The binder, a nanobody, covered one face of a helix on a plasmid stabilization system protein from Lentilactobacillus, together with the loop that follows it. The helix offered mostly small and polar side chains, and the loop bulkier hydrophobic ones and an arginine. All structures and binding effects described here were calculated, and only experiments could confirm them.

Target sequence: MDPYELSFSNDFQISLKQTIAIWESIGIDAGKIQTFVSDINTAVASLKIFPNRFANVDEKYRIPVPTKQIIIGDHYAILYRVKEATHTVEIGPTYNLKQMGITF

Starting nanobody: ELQLVESGGGLVQAGGSLTVSCAASGDISSFNLMGWSRQAPGKERELVAEIFRNKLIRYADTVKGRFTISRDNAKNTLYLQMNSLKPEDTAMYYCAALKIVGTVHNYHWGQGTQVTVSG

Co-folded model of the target and the binder:
Amino acid sequence: MDPYELSFSNDFQISLKQTIAIWESIGIDAGKIQTFVSDINTAVASLKIFPNRFANVDEKYRIPVPTKQIIIGDHYAILYRVKEATHTVEIGPTYNLKQMGITF
Amino acid sequence: ELQLVESGGGLVQAGGSLTVSCAASGDISSFNLMGWSRQAPGKERELVAEIFRNKLIRYADTVKGRFTISRDNAKNTLYLQMNSLKPEDTAMYYCAALKIVGTVHNYHWGQGTQVTVSG
């Protein structure tokens, strides 16, 4: 089994920082924030093997490039793309599943 | 060095049940993710079920409602209970685990156990 390489997009970095900032501003416990970050790390690391296991969501969200999602807990997901030519998984934004739209 | 050993495979009639097990040589409570994959002859290996340390569980659509993944941290064992088995479930079943230490991603595979569904 040859694991994929990970590539973290600017969208990932920006969305994660924004989510954490919002949670801190409304008083979410630091331990819960640390757990969320740990769950993200686990989900992203899991994509290095069988990254195609999740369904495409590009039609659902009207994204012009084949795009998949991985769920984080009950309320969030990460968008990602599998680039077979470079054996790479591109990690996109974290978003709230109740959000009306998303760009990637 | 962590080792994963699958067992419990065998021949079963369609409609029957079987549990496969994955014994770990170390503490599984620290694994970020464990799961089962399978490979049928002439097909690509596919993920069957996975369970995250935070208890999130996911199943492939083809097994949802029929298969149950569980882990027993005290016995360092991962289980896959397979009910209502179909000939299409015939495959080599592989256990997997992911352990994250800092920035290092360590994944492990077992050697597999054969499940054959007749009829």

Residues are numbered sequentially along each chain, not by an antibody scheme. In the starting model, the nanobody's three binding loops (CDR1, CDR2 and CDR3) lay along the target helix from Asp39 to Ser46. Its framework residues Ser37, Arg45, Leu47 and Trp109 gathered around the target's Phe50, and its Glu50 formed a salt bridge with the target's Arg53.

## Variant 1: position 52

Tyrosine in place of Phe52, in CDR2, was predicted to be neutral. Either ring rested against Thr42 on the target helix, and the added hydroxyl found no hydrogen-bond partner. Elsewhere, the binder's Arg58 came close to the target's Arg53, bringing like charges together. The site seemed to have room for the hydroxyl without rewarding it, and the starting nanobody remained the best design so far.

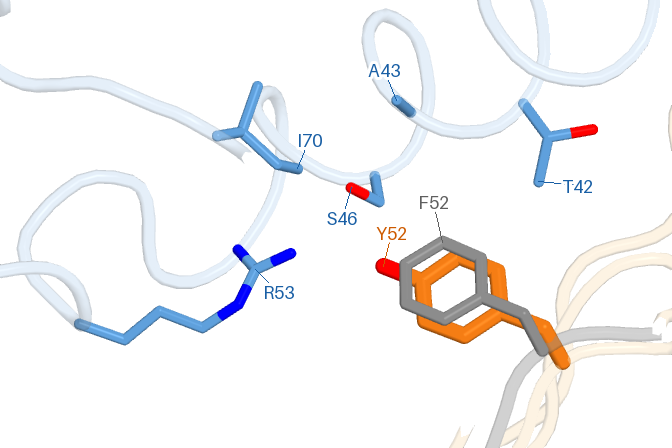
Tyrosine in place of Phe52, with the old side chain gray, the new one orange, and target residues including Thr42, Ser46 and Arg53 blue. Only one of the repeated predictions is pictured each time, with dashes for its possible hydrogen bonds; some don't hold up in repeat predictions, and the text doesn't count them.

## Variant 2: positions 54 and 107

Tyrosine in place of Asn54, together with valine in place of Tyr107, was disfavored by the calculation. In CDR2, Asn54 had donated a hydrogen bond to the target's Asp39, whereas the much larger tyrosine made no lasting contact. In CDR3, valine still touched the target's Ile49, as Tyr107 had. The binder's own Arg53 picked up a salt bridge to Asp39, evidently without making up the difference. Either the lost hydrogen bond or the smaller side chain at 107 could have been responsible.

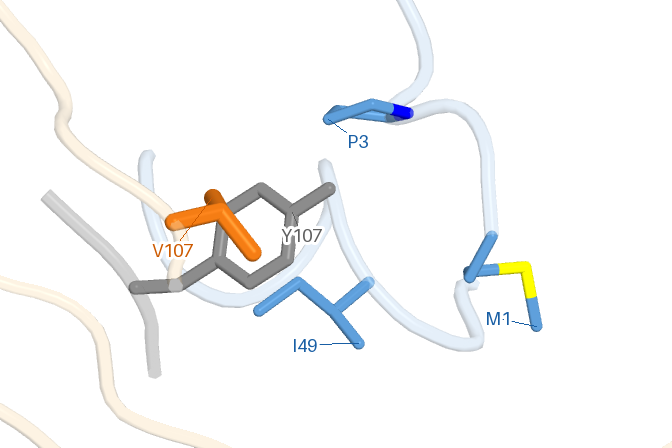
Valine in place of Tyr107, beside the target's Met1, Pro3 and Ile49.

## Variant 3: positions 100 and 107

Combining tyrosine in place of Ile100 with methionine in place of Tyr107 was predicted to be strongly deleterious. Both positions belong to CDR3, where Ile100 had fitted against the target's Asn41, Thr42 and Ala45, and Tyr107 against its Ile49. The variant could not be placed reliably on the target, so there were no new contacts to read. A tyrosine may be too large for the spot isoleucine occupied, but the two swaps could not be separated.

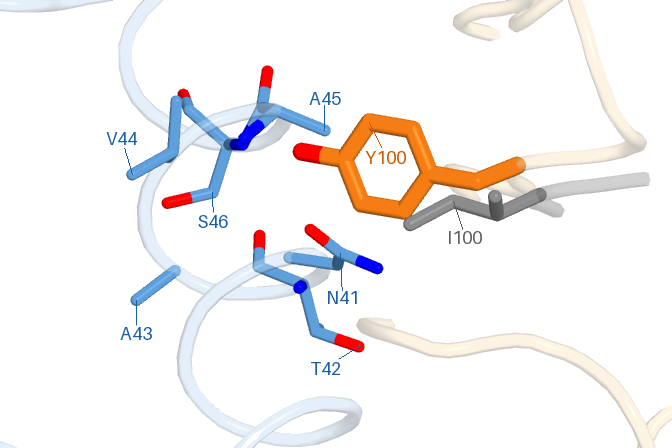
Tyrosine in place of Ile100, overlaid on the earlier design's pose, with target residues Asn41 through Ser46.

## Variant 4: position 32

Tyrosine in place of Asn32, in CDR1, was heavily disfavored. The asparagine had both touched the target's Thr42 and hydrogen-bonded to it, and with tyrosine the model no longer settled on a binding mode. A short amide is a natural partner for a threonine hydroxyl at close range. A phenol carries its polar group much farther out, and probably could not fit the same gap.

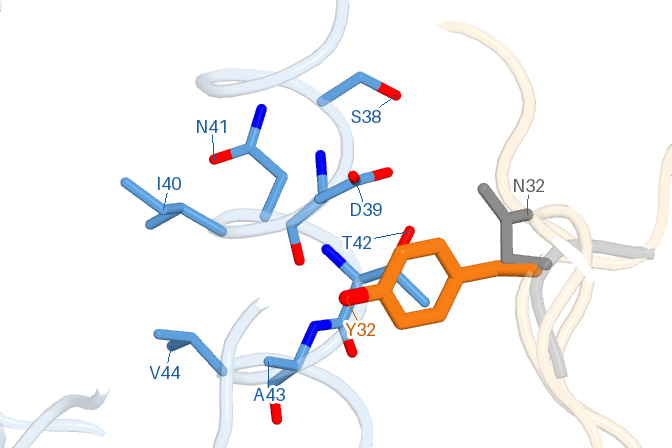
Tyrosine in place of Asn32, superimposed on the earlier design's pose, with the target helix from Ser38 to Val44.

## Variant 5: position 105

With leucine in place of His105, the predicted effect was severely deleterious. This CDR3 histidine had leaned on the target's Ala45, and the variant's position on the target was uncertain. Leucine would ordinarily suit an alanine methyl group, so that contact alone did not explain the loss. The flat shape or the polar nitrogens of the histidine ring may have mattered.

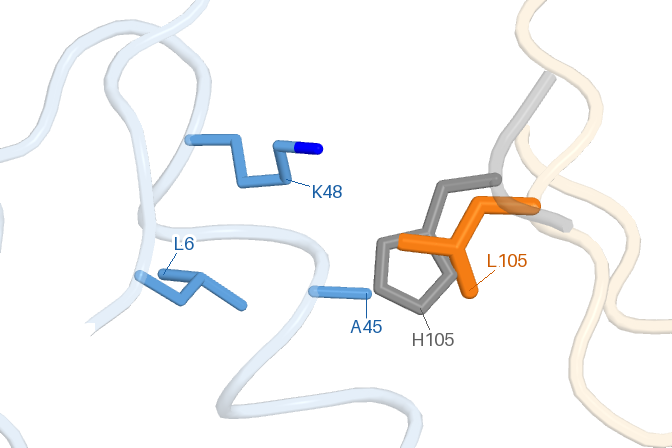
Leucine in place of His105, near the target's Leu6, Ala45 and Lys48.

## Variant 6: position 33

Glycine in place of Leu33 was strongly disfavored by the calculation. The leucine had reached from CDR1 to cover the target's Ser46, and without it no dependable complex emerged. Glycine removes the side chain and loosens the backbone, so the swap may have both opened a gap over the helix and unsettled the loop.

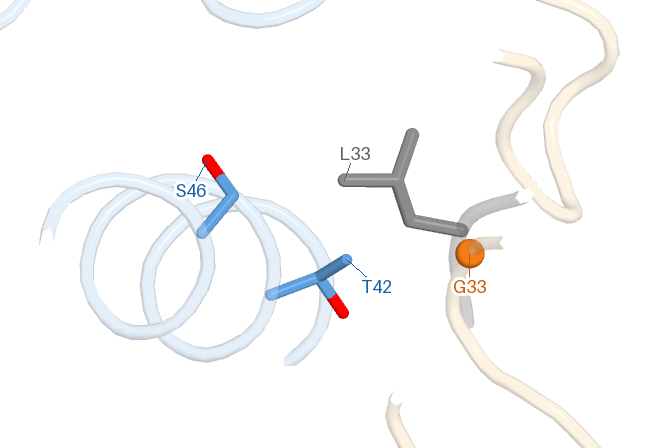
Glycine in place of Leu33, with the target's Thr42 and Ser46.

## Variant 7: positions 55 and 105

Glycine in place of Lys55, paired with leucine in place of His105, was predicted to be deleterious. Lys55, in CDR2, had made no persistent contact with the target, while His105 had met the target's Ala45. As with leucine alone, the docking was uncertain. The penalty was smaller this time, but the contacts gave no reason why the glycine might have softened it.

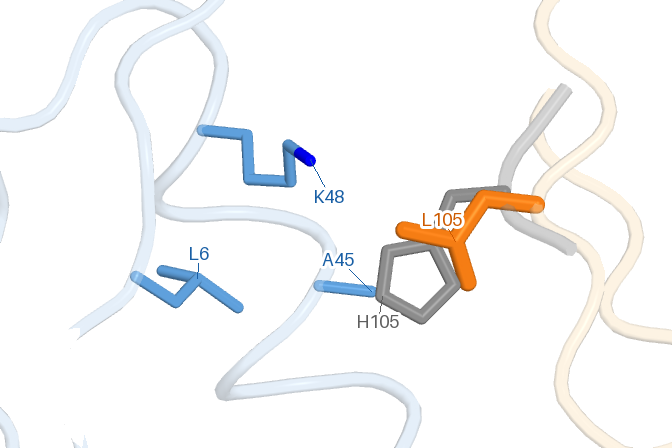
Leucine in place of His105 in the paired swap, with the target's Leu6, Ala45 and Lys48.

## Variant 8: position 98

Asparagine in place of Leu98, in CDR3, was disfavored by a wide margin. Leucine had made a nonpolar contact with the target's Ala45, and the variant had no well-defined placement. Asparagine is roughly similar in shape, which suggests polarity was the problem: an alanine methyl offers an amide nothing in exchange for the water it sheds. The starting nanobody was still the best design so far.

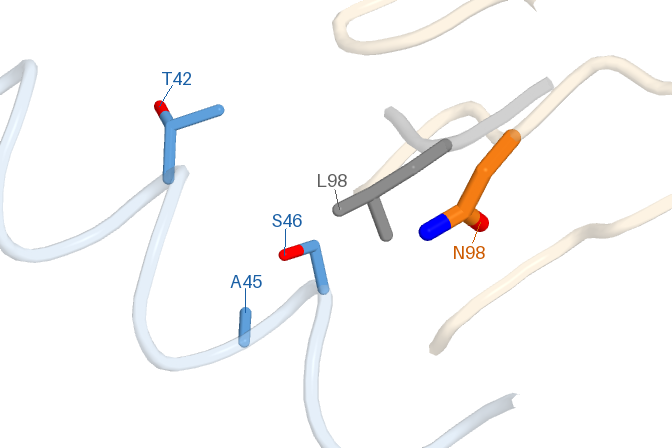
Asparagine in place of Leu98, facing the target's Thr42, Ala45 and Ser46.

## Variant 9: position 107

Phenylalanine in place of Tyr107 was predicted to be strongly beneficial. The ring kept its contact with the target's Ile49 and now also lay against the neighbouring Lys48, while the binder's His105 gained a hydrogen bond to that lysine. Since only a hydroxyl had been removed, the plain ring probably sat more comfortably against the isoleucine and the hydrocarbon stem of the lysine. This variant became the best design so far.

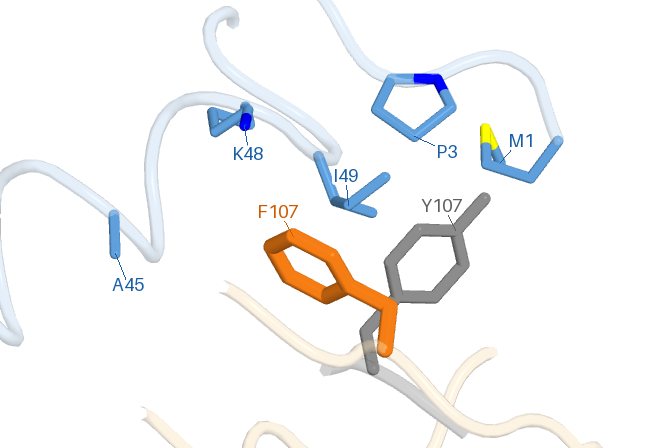
Phenylalanine in place of Tyr107, among target residues including Pro3, Lys48 and Ile49.

## Variant 10: position 105

Leucine in place of His105, now alongside Phe107, was strongly disfavored. In this background the histidine had touched the target's Ala45 and Lys48 and hydrogen-bonded to the lysine. A leucine side chain cannot make that bond, and the calculation again produced no trustworthy arrangement. Leucine had also fared badly before the bond appeared, so the position seemed to have a broader preference for a polar residue.

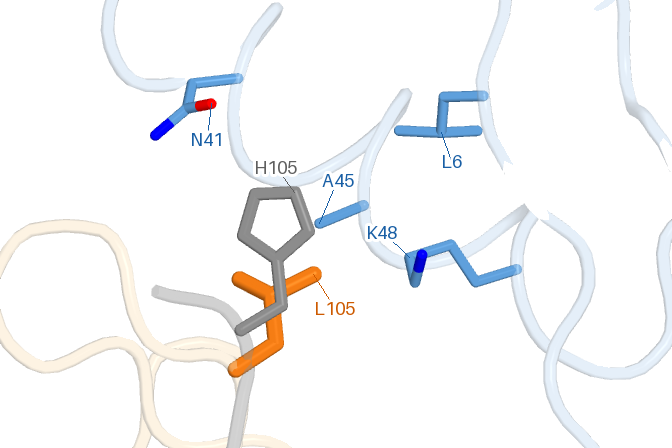
Leucine in place of His105, with the target's Leu6, Asn41, Ala45 and Lys48.

## Variant 11: position 98

For phenylalanine in place of Leu98, the calculation predicted a large deleterious effect. The ring still reached the target's Ala45, but the binder's Leu33 lost its contact with the target's Ser46. The extra bulk may have propped the nanobody away from the helix. Taken with the asparagine result, this suggested that position 98 needed moderate size as well as nonpolar character.

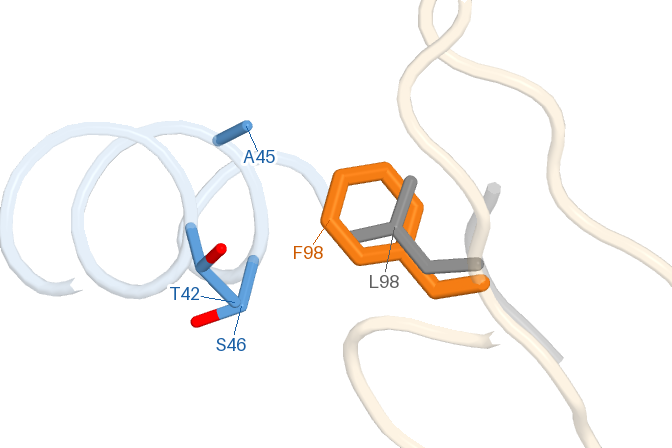
Phenylalanine in place of Leu98, opposite the target's Thr42, Ala45 and Ser46.

## Variant 12: position 33

Tryptophan in place of Leu33 was strongly favored by the calculation. Where leucine had covered only the target's Ser46, the indole stretched on to Ile49, and the binder's Phe52 also came into contact with Ser46. Glycine, leucine and tryptophan thus ranked in order of size, as though there were space above the small serine that a broad ring could fill. Trp33 joined Phe107 in the best design so far.

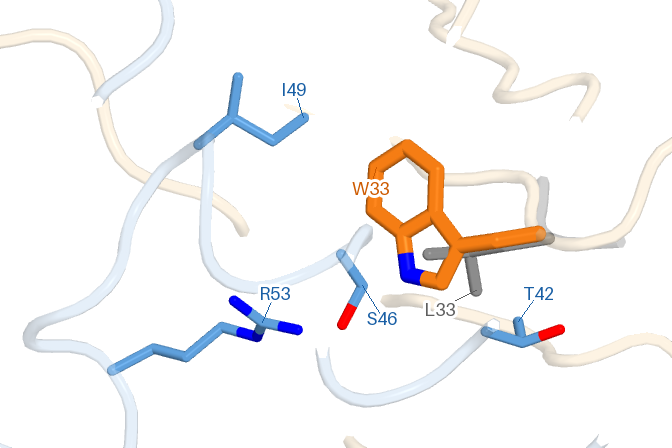
Tryptophan in place of Leu33, with the target's Thr42, Ser46, Ile49 and Arg53.

## Variant 13: positions 58 and 105

Asparagine in place of Arg58, with aspartate in place of His105, came out neutral in the prediction. In CDR2, Asn58 still touched the target's Phe54 but gave up the arginine's contact with the target's Arg53, along with the close approach of like charges. Asp105 stayed against the target's Ala45 and Lys48, turning the hydrogen bond with the lysine into a salt bridge. Meanwhile, the binder's Ile100 slipped off Ala45. Better charge pairing may have been offset by lost packing, and neither swap was kept.

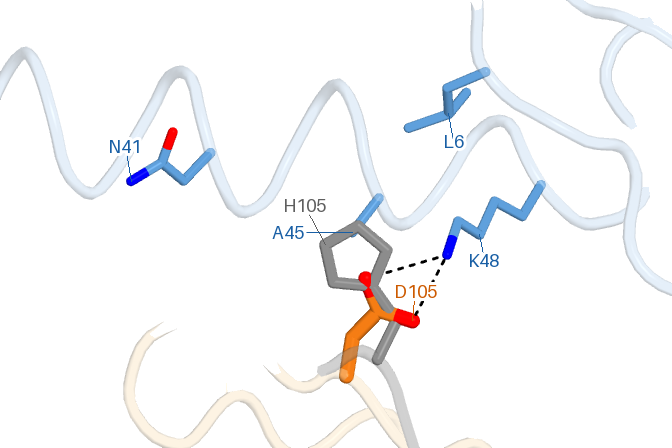
Aspartate in place of His105, near the target's Leu6, Asn41, Ala45 and Lys48.

## Variant 14: positions 52 and 54

Tyrosine in place of Phe52 and serine in place of Asn54 were together predicted to be beneficial. The ring at 52 had touched the target's Thr42 and Ser46, and now lay across Asp39, Thr42 and Ala43. Serine preserved the hydrogen bond to Asp39 with a shorter side chain. The binder's Trp33 also reached Thr42, and its Leu56 and Arg58 met Ile72 and Ile70, respectively, on a target strand. In exchange, the binder's Asn32 lost its hydrogen bond to Thr42, and its Glu50 and Arg58 sat less snugly against the target's Arg53.

The smaller serine may have let CDR2 settle toward the strand. However, serine was never tried alone, and tyrosine alone had been neutral in a different background, so the credit belonged to the pair. Both were carried forward.

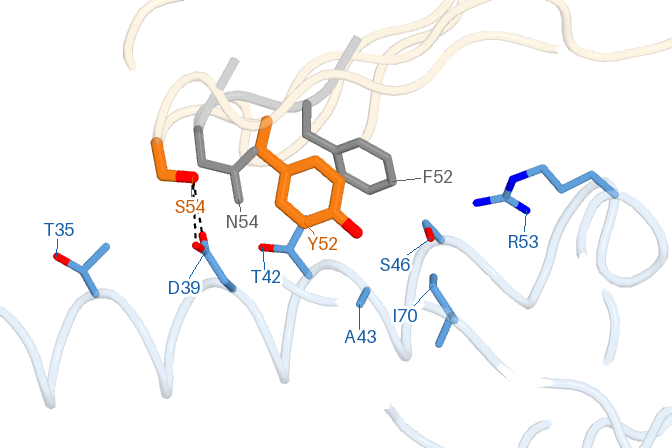
Tyrosine in place of Phe52 and serine in place of Asn54, with target residues including Asp39, Thr42, Ala43 and Ile70.

## Variant 15: positions 54 and 107

Tyrosine in place of Ser54, combined with aspartate in place of Phe107, was heavily disfavored. Phe107 had nestled among the target's Pro3, Lys48 and Ile49, whereas aspartate held on to none of them despite the lysine's opposite charge. Tyr54 lay against the target's Asp39 and Thr42 without serine's hydrogen bond. The binder's Tyr52 lost both those residues, and its Trp33 lost Thr42. New interactions, including hydrogen bonds from the binder's Asn32 and Tyr52 to the target's Thr42 and Arg53 respectively, did not compensate. Crowding in CDR2 and the loss of hydrophobic contact in CDR3 were both plausible causes.

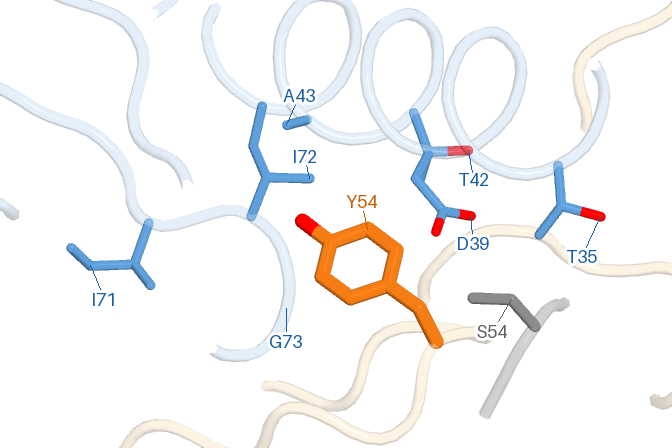
Tyrosine in place of Ser54, with target residues including Thr35, Asp39, Thr42 and Ile72.

## Variant 16: position 100

Valine in place of Ile100 was neither favored nor disfavored by the calculation. By this stage the isoleucine contacted only the target's Ala45, and valine, a carbon shorter, just grazed it. Trimming that contact apparently cost little when the side chain stayed branched and nonpolar. Isoleucine was retained.

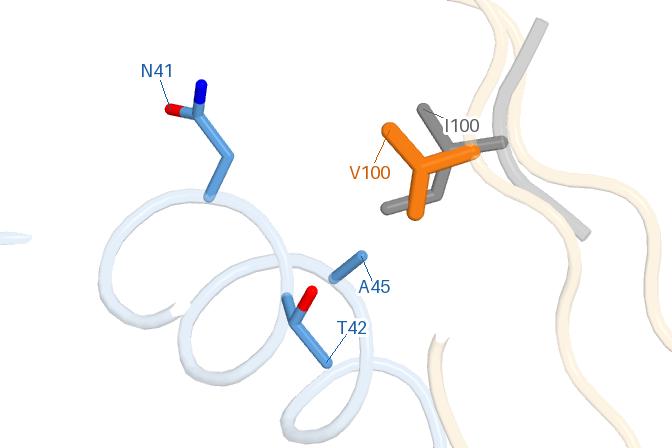
Valine in place of Ile100, beside the target's Asn41, Thr42 and Ala45.

## The best design and what the target wants

Variant 14 was the best design overall, strongly favored by the calculation over the start and modelled with a confident interface. It carried tryptophan in place of Leu33, tyrosine in place of Phe52, serine in place of Asn54 and phenylalanine in place of Tyr107.

Final nanobody: ELQLVESGGGLVQAGGSLTVSCAASGDISSFNWMGWSRQAPGKERELVAEIYRSKLIRYADTVKGRFTISRDNAKNTLYLQMNSLKPEDTAMYYCAALKIVGTVHNFHWGQGTQVTVSG

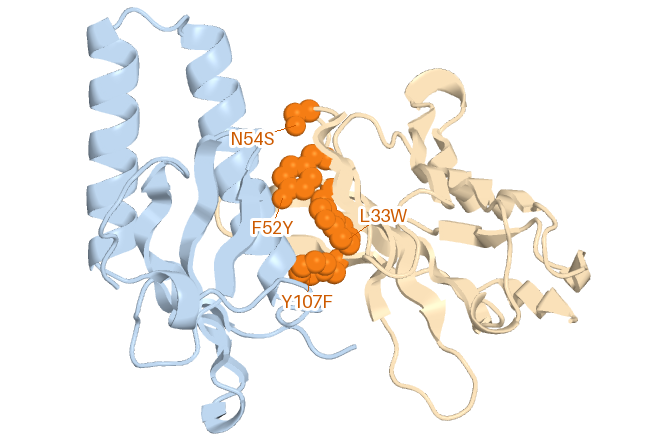
The whole final complex, with the target pale blue, the binder pale orange and the side chains that differ from the start as orange spheres.

Above all, the predictions favored hydrophobic aromatic rings around the target's Ile49: tryptophan at binder position 33, which also covered the target's Thr42 and Ser46, and phenylalanine at 107, which also met its Pro3 and Lys48. Over the target's Ala45 they favored modest aliphatic side chains, with leucine at 98 and either isoleucine or valine at 100.

Near the target's charged residues, the preferred partners were polar. Histidine at binder position 105 suited Lys48, and aspartate was tolerated there in a paired swap. Serine at 54, together with tyrosine at 52, suited the surface around Asp39. The framework cluster around the target's Phe50 and the salt bridge from the binder's Glu50 to the target's Arg53 were present in both the starting and final models, although no swap tested them.

The calculations argued against tyrosine at binder position 32, glycine at 33, a polar or bulkier residue at 98, and leucine at 105. Tyrosine at 54 or 100 and nonaromatic residues at 107 also looked unpromising, with less certainty because they appeared only in paired swaps.